# Reshaping a minibinder against a sea urchin Cdc20-like protein

The binder covers a surface of strands and loops on the anaphase-promoting complex subunit Cdc20-like of Lytechinus variegatus. All structures here are predicted, and every outcome is computed from their interfaces rather than measured.

Target sequence: MFDGHCMPVVSCRYNKARDLLATGDLQGDLMIWDMRQPKIPANSFKEAHKGRISGMSWCPWQPDLLATGNTRHQPTLKFWNLLTGLKSRERRVSHEVTSVQWLESEQELISSHKSTPEAIVFWNYPSLERCGTLTNDDDETNSTGLVSVKKSYQMIATSEESDSIYVWDLEQTRESMTSHRGQPSTVLSRRRSLIQLGLMR

Starting binder, 74 residues: GDGPKWFMFQVSDDVVVVIRRKTRTLYVLKLDEKTNNWSETDKFKLSKKFNLSSPDSLQIMLFDDRLFIFARLR

The two are predicted to dock like this:
């Protein structure tokens, strides 16, 4: 139980390399907990975001670096260096951030956005220049969120129209965007596999 | 009844949790990094004490390979 928050916690991410837990709440407060001394937060950042902290990801190649993103007001990507206890960088964005995830193989950040159509943006780090954008125009997945998964270059979405989980291969889509002959694409182009729920071992 | 059939939470780089609201069933999906295949590794029925009217009514955390599910909200 992490009792530093005045509002509901809506995101949590554990950093095994540092034994730290990050928690973000509905009003935009961010807290960092040292699990070796968890009675009080190691860092507390009141009003870290102007709205709901919806995305959090610990950088896998810089274990003291945390990325955060918010929905609601003034959507922003923020980066926190926990060695110094200070925010190190930020980028204001045009659409609410629904998730963030580091992509280790390319040393980039991926963010998903609540736009019409929903969009996935790739950012160089530390420059924070956009290096790619995908849009989701697949009608089968409306009302579901896209989830970015760093190691597989895959996204998972649920379907409101079926009991199925769809997986997109971002690596293949990314190749279409950056180096595909004659036709750059911002559209998710292929599902990799279908996961049927209820098949549990 | 109104709202999405599923809640989805990414709890780590390779673990996603989905909840089917109607059946109150939580599914754990894990990515096998060597094969790049996702699979359902766990399935749980959620206690009636968990409010499933909004994804904001739940907090889900993966810590030390254990999944923690809270209804800490007022």

Residues belong to the binder unless marked as the target's.

## Step 1: L31->Y/Q59->V/R74->N

L31 sits in strand 3, Q59 in strand 5 and R74 at the chain's end. The start has no reliable docking position, so their contacts are unknown. Would these swaps be expected to mature affinity?

Result: Yes, predicted affinity improves, and this becomes the current lead. Y31 rests on target V149 and V59 on target V9 and C12, while N74 finds no lasting partner. Hydrophobic contact at two separate sites may anchor the binder, though no swap is tested alone.

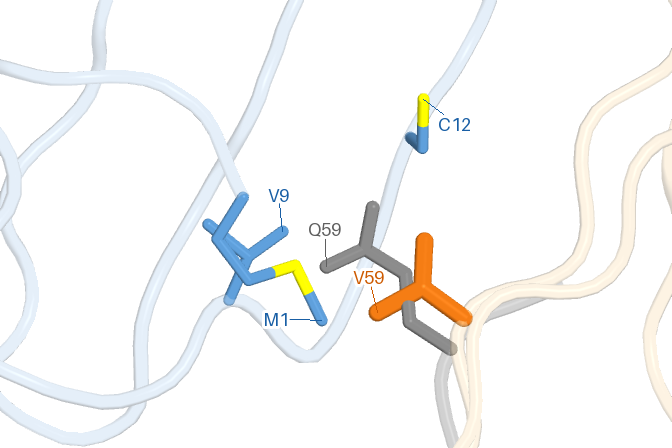
Q59->V beside target M1, V9 and C12, with the old side chain gray, the new one orange and target residues blue. The close-ups each come from a single predicted structure, whose polar contacts are dashed; the text follows the consensus of the predictions, so the two can differ.

## Step 2: F63->Y

F63, in strand 5, lies against target Y14 and M35. Is the variant predicted to bind more tightly or more loosely than the current lead?

Result: More tightly, and the swap is kept. Y63 has the same partners, while R20 stops packing against target D163. A hydroxyl may suit a partly exposed ring, but the contacts do not explain the gain.

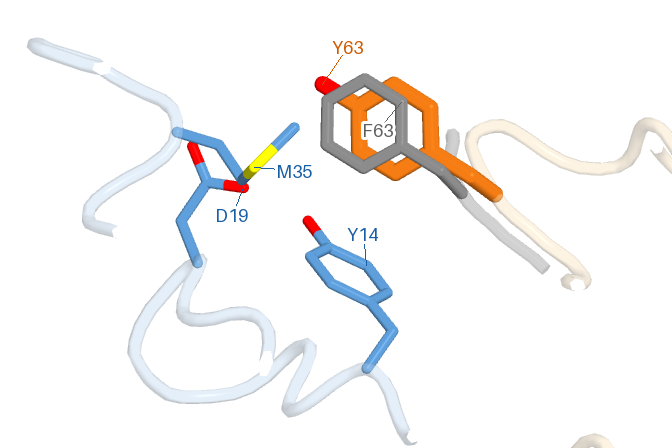
F63->Y with target Y14, D19 and M35.

## Step 3: R72->L

The binder's loop residue R72 leans on target P8. How does leucine change predicted affinity?

Result: It probably lowers it, so arginine stays. L72 makes no lasting contact and the binder shifts. K5 loses its backbone hydrogen bond to target E160, M8 its contact with target A157, and D13 its salt bridge to target R13. Arginine's reach may help hold the whole binder in position.

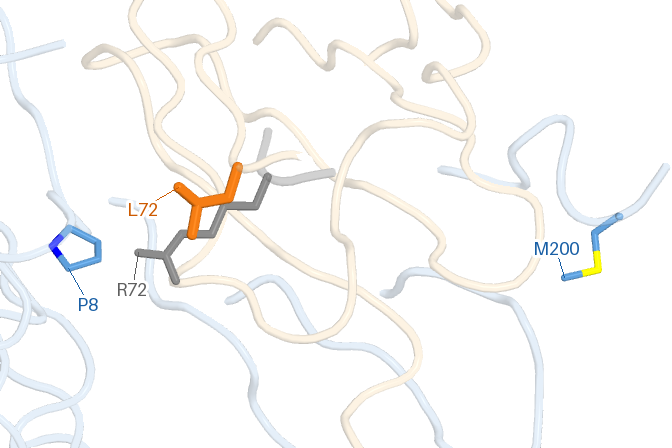
R72->L with target P8 and M200.

## Step 4: V18->L/Y31->K/F50->W

V18, in strand 2, meets target I165, Y31 meets target V149, and loop residue F50 has no regular partner. Do these swaps raise modelled binding?

Result: They don't; they lower it and are dropped. L18 adds target L197, K31 keeps target V149 and hydrogen-bonds to target S152, and W50 stays uninvolved. K5 gains a salt bridge to target D163, but W38 leaves target V167. Disturbed hydrophobic packing may outweigh the additions.

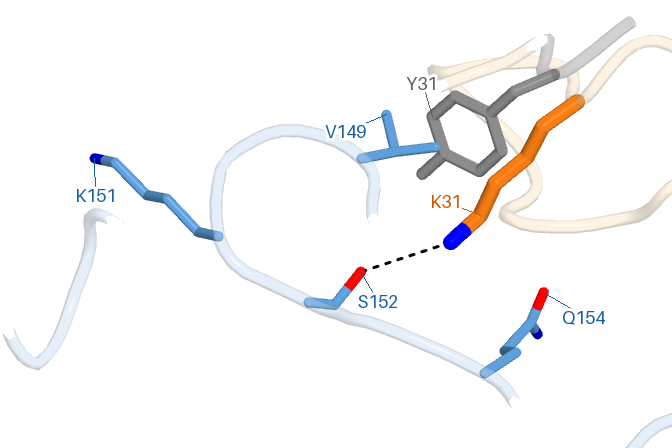
Y31->K with target V149, K151, S152 and Q154.

## Step 5: E40->Q/K43->S/M61->L

E40 and K43, in strand 4, have no lasting target contacts, while M61, in strand 5, sits on target C12 and L21. How does the variant compare with the current lead?

Result: It is predicted to bind better and takes over as the current lead. L61 keeps both partners, Q40 grazes target I195, and S43 remains free. Leucine may fit the hydrophobic patch with less flexibility, or removing two charges may help; the contacts cannot tell these apart.

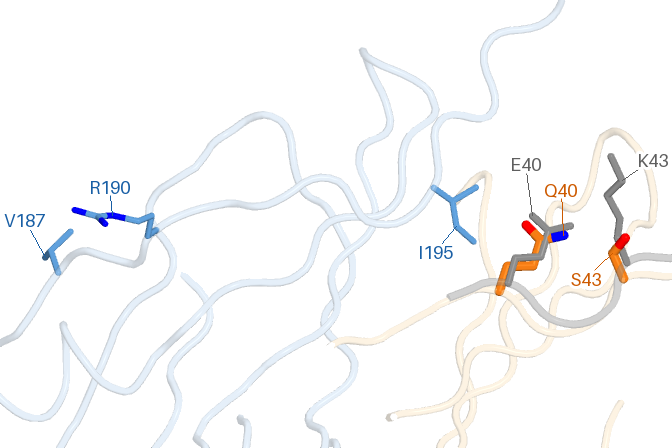
E40->Q/K43->S with target V187, R190 and I195.

## Step 6: W6->I

W6, in strand 1, spans target T158, D163, I165 and L197. Would isoleucine count as an affinity-maturing change?

Result: No, predicted affinity stays about flat, and W6 remains. I6 reaches only target T158 and D163, but M8 picks up target T158 and R20 target L197. These neighbours may compensate for the missing ring.

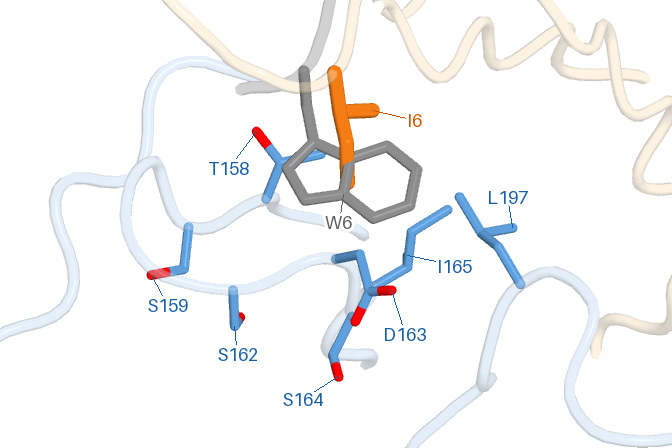
W6->I with target T158, D163, I165 and L197.

## Step 7: D13->I/V59->I/I60->L

Loop residue D13 forms a salt bridge with target R13 and a hydrogen bond with target Q101. In strand 5, V59 covers target V9, V10 and C12, and I60 brushes target C12. Is binding expected to be tighter or looser?

Result: Much looser in the prediction, so the swaps are discarded. I13 lies on target K150, with a backbone hydrogen bond to target S148. I59 retains only target V9, and L60 still brushes target C12. Losing both the charge pair and valine's close fit could explain the drop.

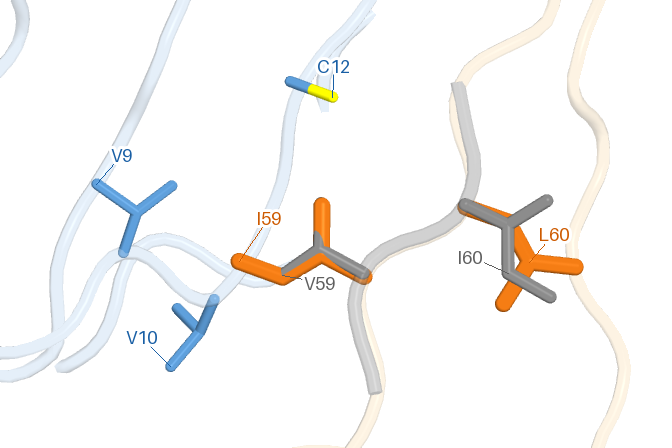
V59->I/I60->L with target V9, V10 and C12.

## Step 8: V18->A/S39->K/I60->S

V18 rests on target I165, S39 in strand 4 has no regular partner, and I60 skims target C12. What happens to predicted affinity?

Result: It falls sharply, and the current lead stands. A18 hardly reaches target I165, K39 finds no partner, and S60 skims target C12 and R13. D13 loses its salt bridge and Y31 leaves target V149. Valine and isoleucine favor strands, so replacing both with small residues may loosen the binder's sheet.

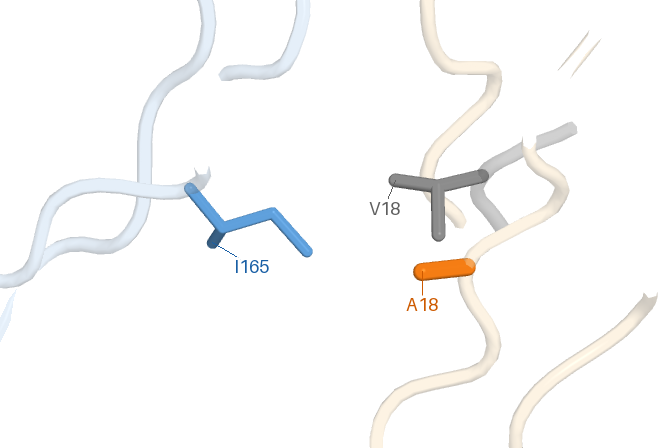
V18->A with target I165.

## Step 9: R20->Y

R20, in strand 2, lies against target D163 and forms a salt bridge with it. Does tyrosine raise modelled binding?

Result: It doesn't; binding is roughly level, and R20 stays. Y20 hydrogen-bonds to target D163 and packs against both it and target L197. K5 now forms a salt bridge with that aspartate, which may help offset the lost charge pair.

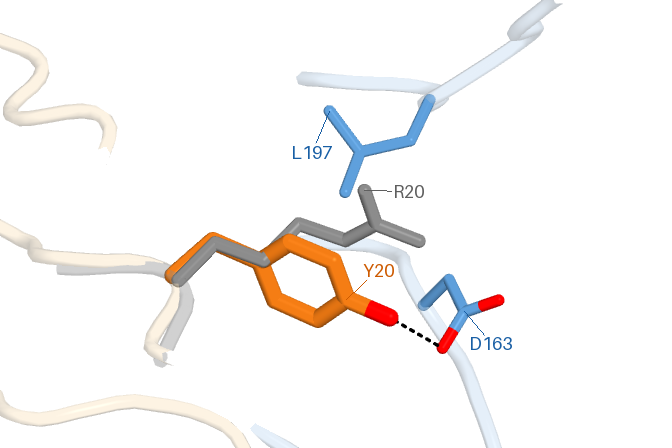
R20->Y with target D163 and L197.

## Step 10: D13->E/V16->T/R20->Q

D13 pairs with target R13 and Q101, V16 in strand 2 contacts target V147 and I156, and R20 pairs with target D163. How does this variant compare with the current lead?

Result: It is predicted to bind worse and is set aside. E13 loses both partners and approaches the like-charged target E104. T16 keeps only target V147, and Q20 scarcely meets target D163. Any of these could hurt, and preserving the charge at 13 does not preserve its salt bridge here.

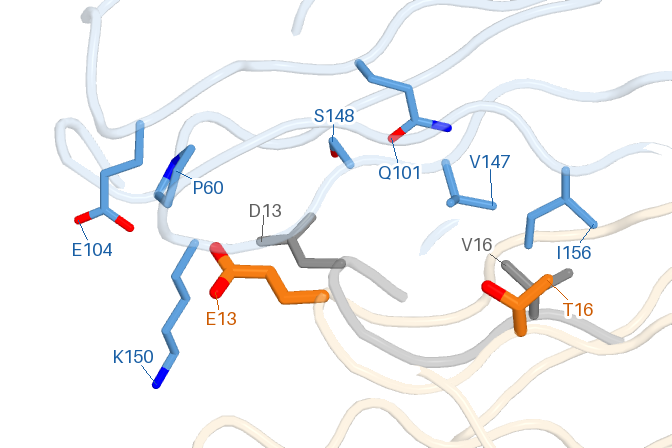
D13->E/V16->T with target Q101, E104, V147 and I156.

## Step 11: D13->Y/I60->M/F70->I

D13 holds target R13 and Q101, I60 grazes target C12, and F70, in strand 6, rests on target M1. Would these swaps be expected to mature affinity?

Result: No, they erode predicted affinity and are not kept. Y13 lies on target K150, with a backbone hydrogen bond to target S148. M60 grazes target C12, and I70 only brushes target F2. Q10 and W38 leave target V147, and Y31 leaves target V149, suggesting a cost beyond the lost salt bridge.

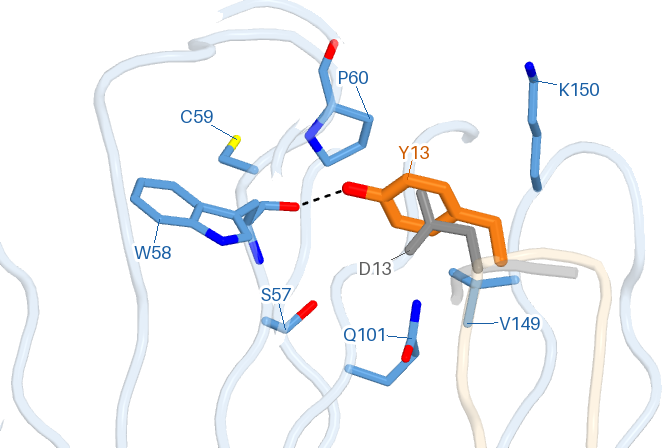
D13->Y with target Q101, V149 and K150.

## Step 12: E33->D/Q40->M/Y63->E

Loop residue E33 skims target K150, Q40 skims target I195, and Y63 lies against target Y14 and M35. Does the model bind more tightly or more loosely?

Result: Far more loosely, with no reliable docking position predicted, so the current lead stays. Replacing a ring with a charge beside the target's tyrosine and methionine is a plausible cause, but the other swaps cannot be cleared.

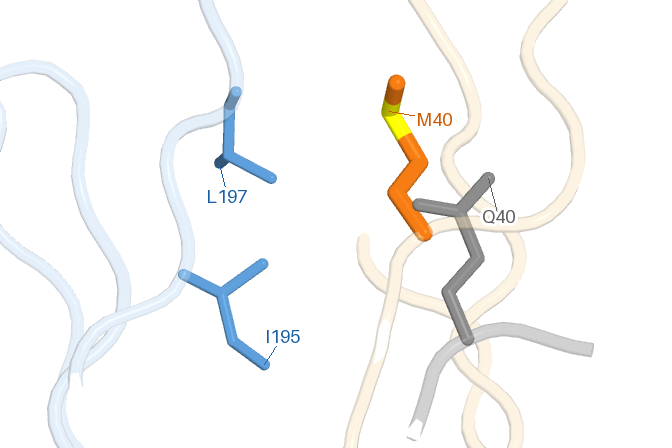
Q40->M with target I195 and L197.

## Step 13: P4->Q/S12->N/I60->D

Loop residue P4, S12 in strand 1 and I60 lightly touch target E160, R13 and C12, respectively. How do the swaps change predicted affinity?

Result: They lower it greatly and are dropped. Q4 still brushes target E160, while N12 loses contact. D60 forms a salt bridge with target R13, but D13 loses its own, and Y31 leaves target V149. The new aspartate may compete for the arginine, and aspartate generally suits strands poorly.

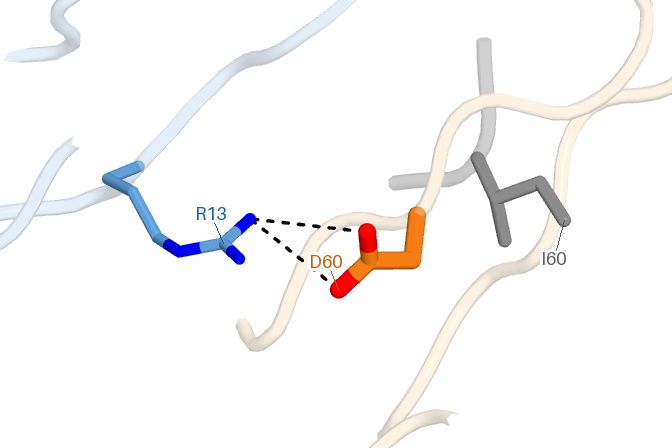
I60->D with target R13.

## Step 14: D13->S/D56->E/I60->M

D13 bonds with target R13 and Q101, and I60 brushes target C12. Loop residue D56 contacts target V10 and forms salt bridges with the target's R52 and R72. Do these swaps raise modelled binding?

Result: They don't; they lower it, leaving the current lead in place. S13 only grazes target S148 and V149, M60 grazes target C12 and R13, and E56 keeps just target R52. V59 also leaves target V9 and C12. Weaker charge pairing and packing probably both contribute.

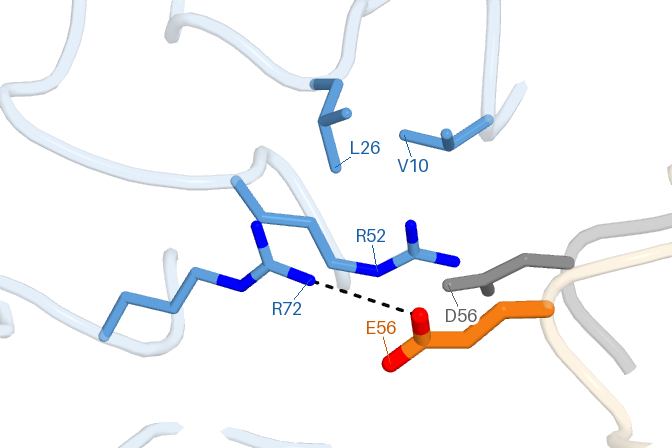
D56->E with target V10, L26, R52 and R72.

## Step 15: S12->A/D64->G/F70->Y

S12 skims target R13, loop residue D64 skims target Y14, and F70 rests on target M1. How does the variant compare with the current lead?

Result: It is predicted to bind better, and the swaps are kept. A12 still skims target R13, G64 has no lasting contact, and Y70 only brushes target M1. The contacts do not explain the gain; glycine might ease a turn.

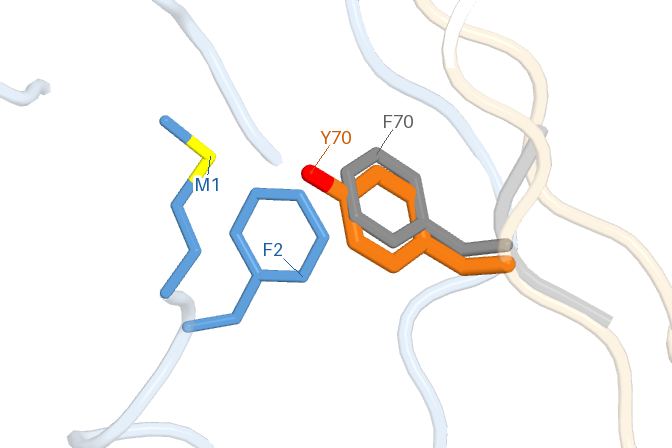
F70->Y with target M1 and F2.

## What this target wants

The best design combines steps 1, 2, 5 and 15. It has a confidently modelled interface and is predicted to bind far better than the start.

Final binder: GDGPKWFMFQVADDVVVVIRRKTRTLYVLKYDEKTNNWSQTDSFKLSKKFNLSSPDSLVILLYGDRLFIYARLN

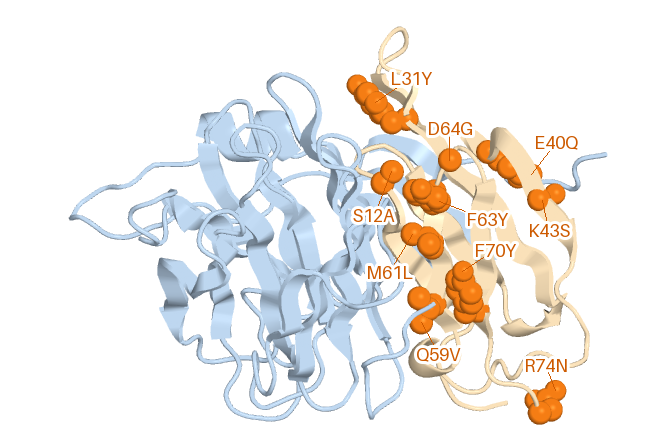
The final complex, with the target pale blue, the binder pale orange and side chains that differ from the start as orange spheres.

The predictions favor a hydrophobic strand 5: V59 on target V9, V10 and C12, L61 on target C12 and L21, and aromatic Y63 on target Y14 and M35. A second nonpolar group places M8 and W38 on target I156, V18 on target I165, Y31 on target V149, and Y27 and L29 on target L197 and I195. Neutral, polar Q40 and S43 hydrogen-bond to the target's backbone at G198 and M200.

Short acidic side chains appear to suit positions 13 and 56, facing target R13 and R52. Position 20 accepts arginine or tyrosine beside target D163, and position 6 tryptophan or isoleucine.

The predictions argue against leucine at 72 and, less certainly, a charge at 63. Every variant replacing D13, V18 or I60 fares worse, although always alongside other swaps. I60 hardly meets the target, so even a lightly touching residue may be worth preserving for the binder's shape.